Client: The target is the 4-fold beta flower domain-containing protein from Anaerovorax sp. IOR16.

Target sequence: MTKLWTWSGKFFGYRDGDNLWTYTGNHIGKLKGDIVFDKTGMYIGEIKSEKRLIFHMSHINRTLSPFSPHPRRATISRYSDYPGYAMYAGYKDFDYKKYLE

Starting minibinder: QYYYFASVAEGLYLYYDDPEASAKFVKEHLDALIAYIERALREIEADDEDARAIKRGYREQLQMLKMMKNMSEEEIEAYFRSLQ

Folding the sequences together gives this model.
């Protein structure tokens, strides 16, 4: 399993195989390589710099087949946040609040 | 000081769709951004695999920012446009 933070440094959850889980146990995405898609098959972001989730504006048209989320898992420890990385035009942060409600 | 550096770093997140404004902001605040990232790297005392990966990320950020010290505002803008 690979722990993942947003680009701005908020602990989000983890990658387990080709599945992205929130630390609260929600299956919110499937990965192809480092590219993250939601259950409807729409691009929602990607892993960059090993462990950070980010949204690359020019990649929004990428798609995958839709999928049914797995059942909810047990909540895991919420690891410490880190200071954000520098943000450059062309990118925006992964939408943390959308998936951790 | 710390609050200033953090507020500068957060400012970058406002310009995600404006390469010209982003380049101007980066060029104007480059030393503060470098100091922010250097402090973030310095404050990580852990040495587990997660901490090492996060530190590698900060080092990548520093390398990019230090390279930008040798670039004009126009060169920085062109770089940002190439990312879009």
């Amino acid at each position: 399993m690979t722990k993942l933070w947003t680009w701005s440094g908020k602990f989000f959850g983890y990658r387990d195989g080709d599945n992205l889980w929130t630390y609260t146990g929600n299956h919110i995405g499937k990965l192809k390589g480092d590219i993250v898609f939601d259950k409807t098959g729409m691009y929602i972001g990607e892993i960059k710099s090993e462990k950070r989730l980010i949204f690359h504006m020019s990649h929004i048209n990428r798609t995958l087949s839709p999928f049914s989320p797995h059942p909810r898992r047990a909540t895991i420890s919420r690891y410490s946040d880190y200071p954000g990385y520098a943000m450059y035009a062309g990118y925006k942060d992964f939408d943390y609040k959308k998936y951790l409600e | 000081q710390y609050y200033y550096f953090a507020s500068v770093a957060e400012g970058l997140y406002l310009y995600y769709d404006d390469p010209e404004a982003s380049a101007k902001f980066v060029k104007e605040h480059l030393d503060a951004l470098i100091a922010y990232i250097e402090r973030a790297l310095r404050e990580i005392e852990a040495d587990d695999e997660d901490a090492r990966a996060i530190k590698r990320g900060y080092r990548e950020q520093l390398q990019m920012l230090k390279m930008m010290k040798n670039m004009s505002e126009e060169e920085i803008e062109a770089y940002f446009r190439s990312l879009q």

Consultant: All the structures and binding outcomes discussed here are computed predictions, not measurements.

Client: What happens with the binder changes I37L in helix 2 and I44V in a loop?

Consultant: I37 grazes target G84 and A86, while I44 rests on target Y82. The design ranks about level with the start, which stays. V44 still reaches Y82, but the binder shifts, gaining a hydrogen bond to target Y88 and losing contacts with W7 and A86. These effects may offset each other.

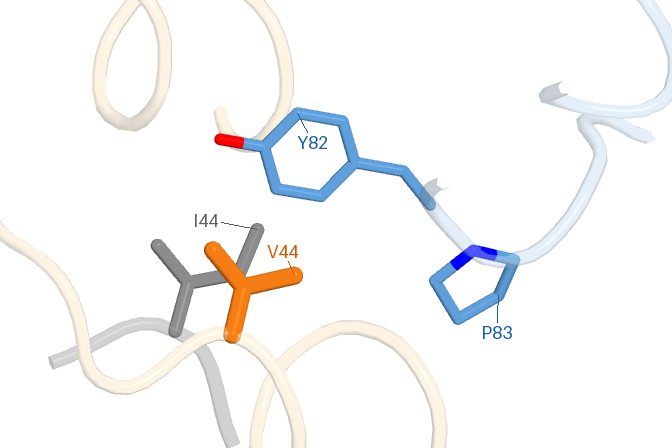
I44V beside target Y82 and P83, with the old side chain gray, the new one orange and target residues blue. Here and below, any dashes link polar atoms that lie close in one sampled model; the text counts only contacts that most of the models share.

Client: And D50L, in helix 3?

Consultant: D50 forms salt bridges with target K3 and K51 and lies against W5. This design ranks far lower, and its placement on the target is uncertain. Leucine cannot pair with lysines, so losing the negative charge is the likely cause.

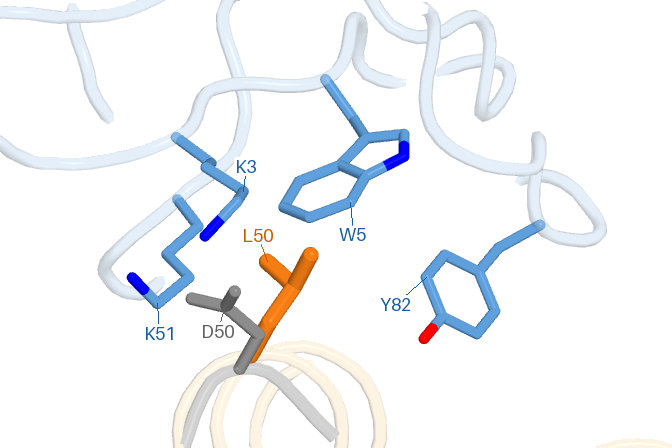
D50L laid onto the earlier pose, near target K3, W5 and K51.

Client: How about Y13N, A53N, G57A and L83E together?

Consultant: Y13, in helix 1, hydrogen-bonds to the backbone of target W7 and Y85 and nestles among W7, S8, M87 and D93. In helix 3, A53 meets target E50 and K51, and G57 skims S49 and Y85. L83, in helix 4, contacts target H56 and Y91. The combination ranks much lower, with no reliable pose. Removing the large ring of Y13 is a plausible cause, though it is not isolated.

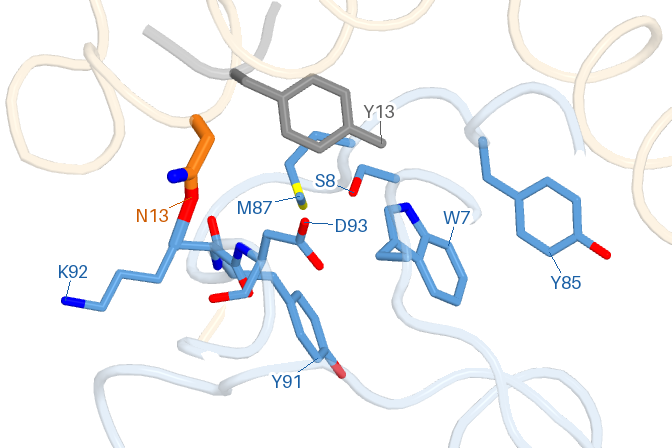
Y13N among target W7, S8, Y85, M87 and D93.

Client: What of S22Q, A40V, I44V and D50E?

Consultant: In helix 2, S22 brushes target A89 and A40 sits on P83. I44 meets target Y82, and D50 the lysines. The ranking is far lower, and no bound arrangement is dependable. Glutamate keeps the charge but may be too long, although the other changes could be responsible.

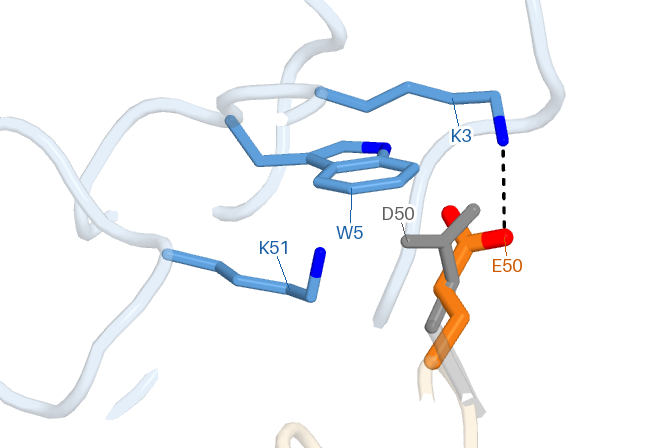
D50E beside target K3, W5 and K51.

Client: Suppose two tyrosines become phenylalanine, Y16F and Y36F?

Consultant: Loop residue Y16 lies against target M57 and K92, with a backbone hydrogen bond to G90. Y36, in helix 2, rests on target P83 and bonds to the G84 backbone. The pair ranks far lower. Both new rings make only glancing contact, and binder Y13 loses target W7. Removing the hydroxyls seems to unsettle the wider interface.

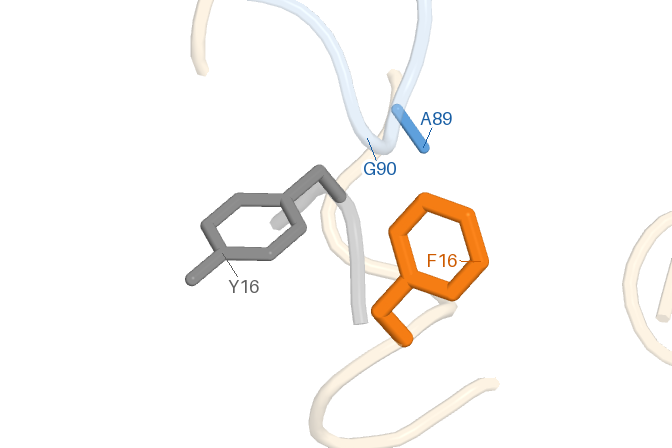
Y16F near target A89 and G90, with the old binder laid onto the new pose.

Client: What does Y58W do in helix 3?

Consultant: Y58 presses on target P83 and Y85 and hydrogen-bonds to the P83 backbone. Tryptophan ranks much lower, so the start is still the best design so far. W58 reaches target Y82 and bonds to the G84 backbone, but binder Y13 loses W7 and S8. The bigger ring probably fits at the expense of contacts elsewhere.

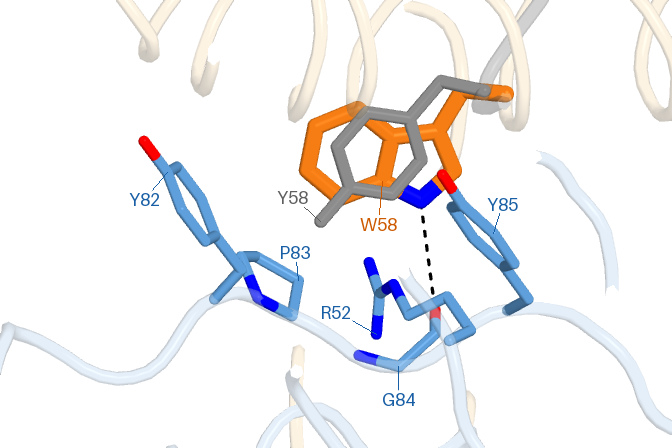
Y58W with target R52, Y82, P83, G84 and Y85.

Client: And F80S, in helix 4?

Consultant: F80 leans on target Y88 and A89. With serine the design ranks higher and becomes the best design so far. S80 only skims A89, but hydrogen bonds appear from binder Y58, L83 and Q84 to target R52, Y91 and A89 respectively, while those to target S49 and H56 go. Less bulk may let the binder settle differently.

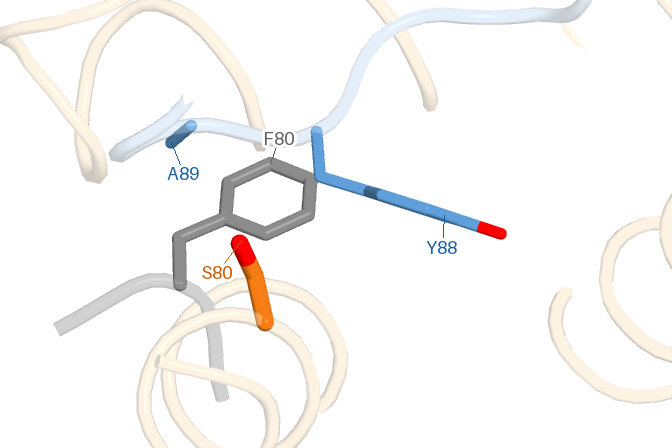
F80S beside target Y88 and A89.

Client: Building on that, what about S22H and Y58F?

Consultant: S22 hardly reaches target A89, while Y58 contacts P83 and Y85 and bonds to R52 and the P83 backbone. This ranks higher, and both changes carry forward. H22 hydrogen-bonds to the backbone of target M87 and A89 and lies against Y88 and A89. F58 gives up its hydrogen bonds but covers target P83, G84 and Y85. Histidine's longer reach could explain the gain, though neither change is seen alone.

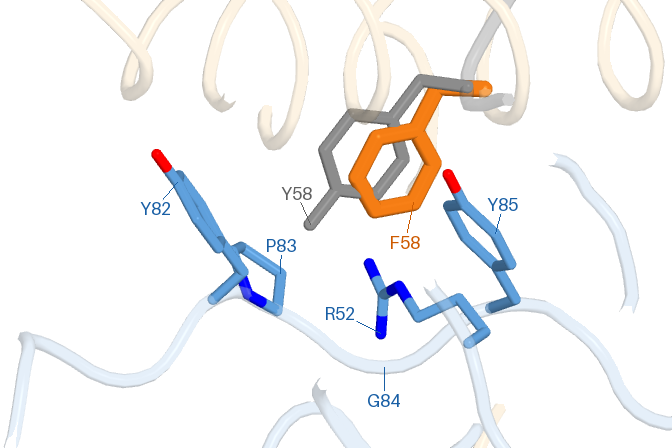
Y58F with target R52, P83, G84 and Y85.

Client: How do Y16E and L30I fare?

Consultant: Y16 touches target M57 and K92 and bonds to G90; L30, in helix 2, has no consistent target contact. The ranking hardly moves, and neither is kept. E16 preserves the packing and the backbone bond, suggesting that a ring is unnecessary here, and I30 stays clear of the target.

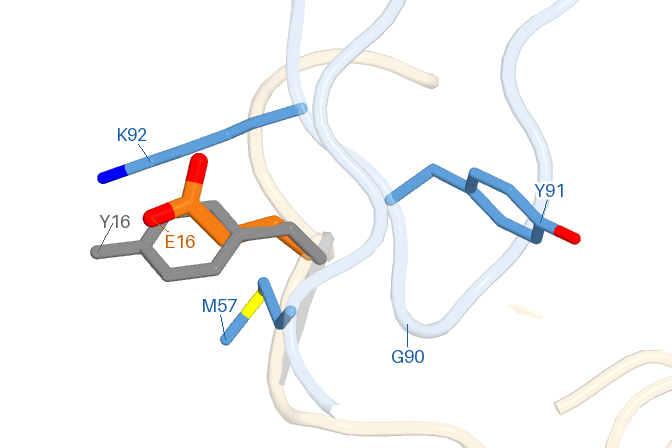
Y16E near target M57, G90 and K92.

Client: What about Y3D, Y16P, P19F and E60Q?

Consultant: Loop residue Y3 has no lasting target contact, and Y16 sits as just described. P19, in helix 2, rests on target A89, and E60, in helix 3, grazes S49. Together the changes rank higher, giving a new best design so far. P16 keeps target G90 and K92, binder D17 takes over M57, and F19 spreads across A89 and G90. D3 and Q60 add no contacts. The rearranged packing may help, but no single change can claim the credit.

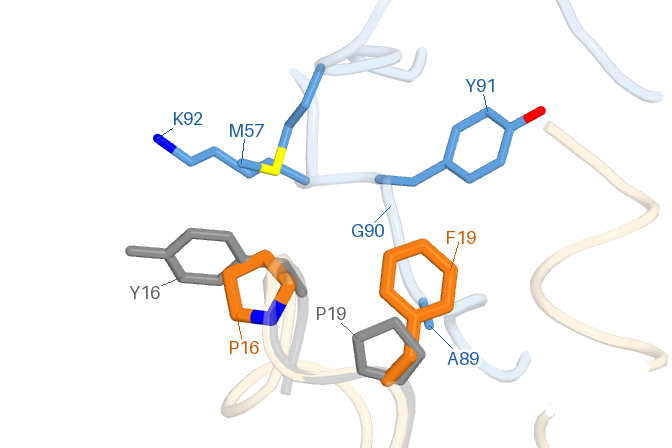
Y16P and P19F with target M57, A89, G90 and K92.

Client: And E49D, in helix 3?

Consultant: E49 only brushes target K51. The design ranks about the same and is set aside. D49 is just as peripheral, which probably explains why shortening the acid matters little.

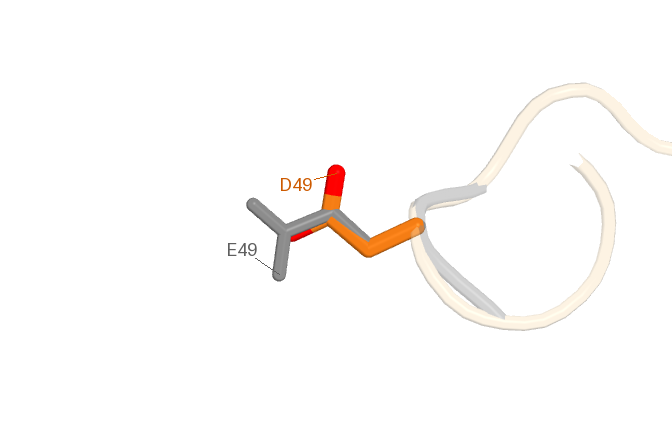
E49D, with no target residue close enough to be drawn.

Client: What comes of Y15F with L83Q?

Consultant: Loop residue Y15 skims target A89, and L83 by now only grazes Y91. The ranking is essentially unchanged, so neither carries forward. Both replacements keep those faint contacts, and binder P16 picks up target M57 without evident benefit.

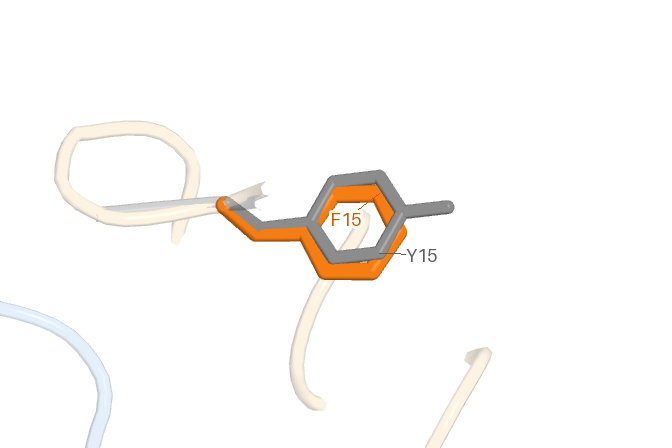
Y15F, with no target residue near enough to show.

Client: How about D17E and M64H?

Consultant: D17, in a loop, lies on target M57, and M64, in helix 3, on Y88. This comes out roughly even with the best design so far, which stays. Each new side chain keeps its predecessor's partner, and gains and losses elsewhere appear to balance.

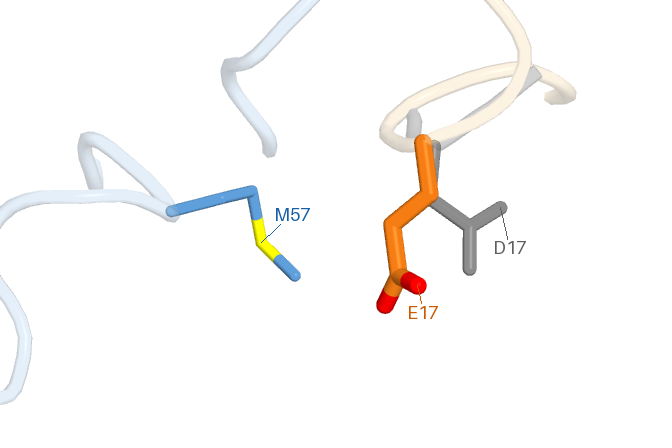
D17E beside target M57.

Client: Suppose P16Y, H22M, Q61Y and L83N are combined?

Consultant: P16 contacts target G90 and K92, H22 bonds to the M87 and A89 backbone, and L83 skims Y91. Q61, in helix 3, lies on target Y85 and A86, hydrogen-bonding to the A86 backbone and to Y88. The result ranks far lower. Y16 regains target M57, and N83 loses contact. M22 still packs but lacks histidine's hydrogen bonds, and Y61 trades glutamine's for a bond to the M87 backbone. Those polar losses are the likeliest explanation, though their effects cannot be separated.

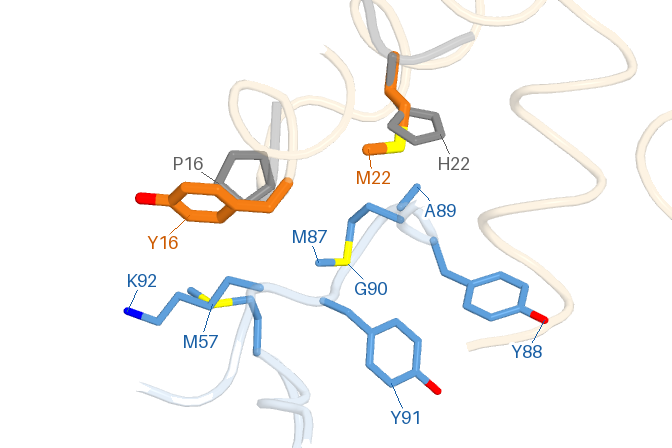
P16Y and H22M with target M57 and the stretch from M87 to K92.

Client: What does F19I do alone?

Consultant: F19 covers target A89 and G90. Isoleucine ranks about equally, and phenylalanine stays. I19 meets only A89, so the G90 contact seems dispensable at this position.

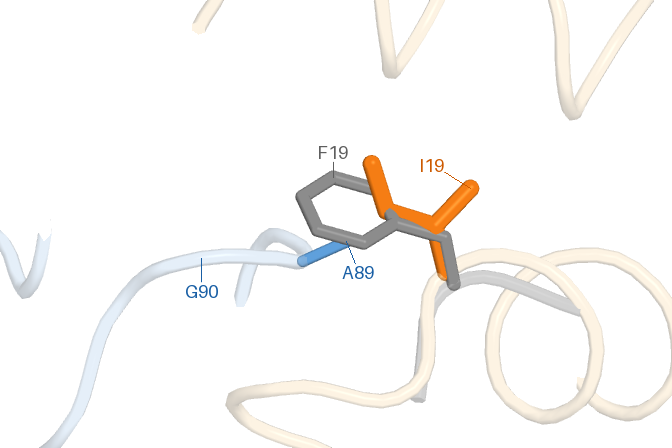
F19I beside target A89 and G90.

Client: And Y36F with A53V?

Consultant: Y36 bonds to the backbone of target G84, and A53 sits against E50 and K51. There is no real difference in rank, and neither is adopted. V53 keeps the same partners, while F36 loses the hydrogen bond. That bond looks optional here, so the earlier drop with Y16F and Y36F may reflect Y16F, the pairing or the different surrounding sequence.

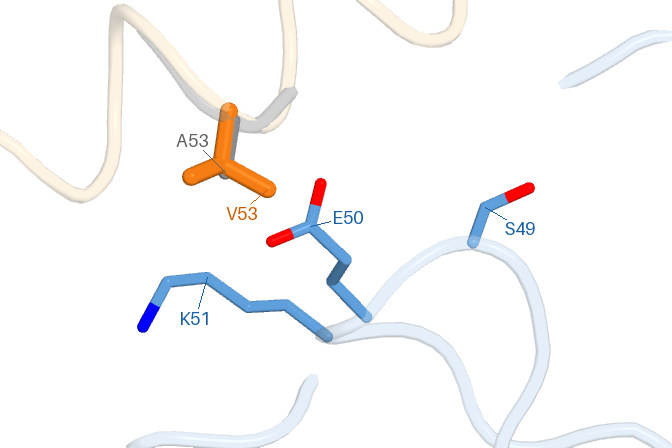
A53V near target S49, E50 and K51.

Client: What about L12H, A40V, D50H and F58Y?

Consultant: L12, in helix 1, rests on target A86 and M87. A40 meets target P83, D50 pairs with K3 and K51, and F58 covers P83 through Y85. This design ranks much lower and cannot be placed reliably. Losing the salt bridges would fit the D50L result, but a polar residue at position 12 or extra bulk at 40 could also contribute.

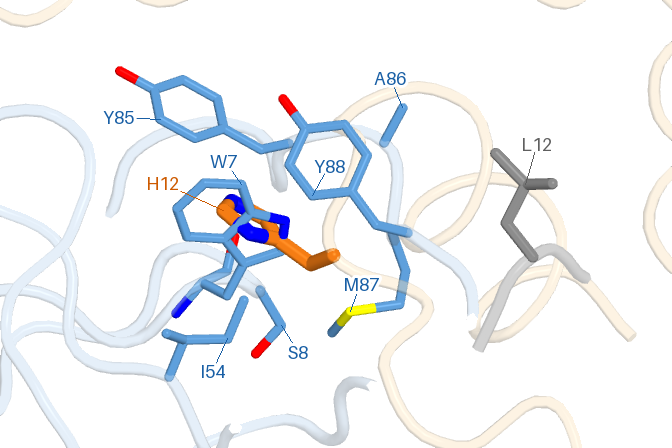
L12H laid onto the earlier pose, near target W7, Y85, A86 and M87.

Client: Which design is best overall?

Consultant: The one carrying Y3D, Y16P, P19F, S22H, Y58F, E60Q and F80S. It ranks far higher than the start, and its interface is predicted with confidence.

Final sequence: QYDYFASVAEGLYLYPDDFEAHAKFVKEHLDALIAYIERALREIEADDEDARAIKRGFRQQLQMLKMMKNMSEEEIEAYSRSLQ

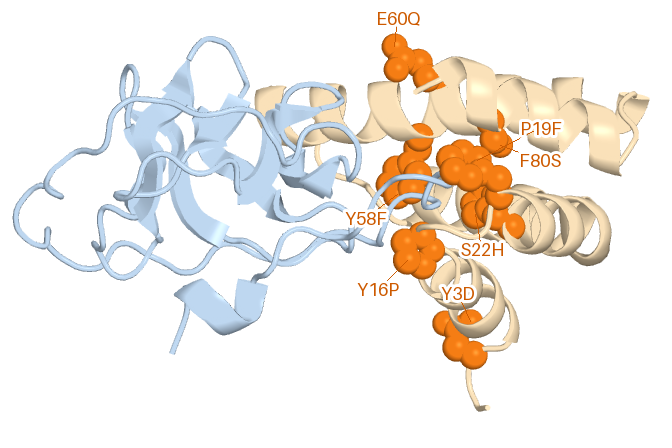
The final complex, with the target pale blue, the binder pale orange and side chains that differ from the start as orange spheres.

Client: So what does this target want from a binder?

Consultant: The predictions favor a binder that follows the target loop from Y82 to D93, packing against it and hydrogen-bonding to its backbone. On the binder, that means tyrosine at 13, histidine at 22 and glutamine at 61, with nonpolar support from L12, A40 and F58, although the evidence for these comes from combined changes. They also favor aspartate at 50, facing target K3 and K51; every design that replaces it ranks far lower.

Predicted binding is better with a small serine than with phenylalanine at binder position 80. Position 16 bonds through its backbone and accepts tyrosine, glutamate or proline, though phenylalanine is suspect. Positions 15, 17, 19, 49, 53 and 64 tolerate at least some variation. The predictions argue against removing the charge at 50, putting tryptophan at 58, or giving up the hydrogen bonds of H22 and Q61 together.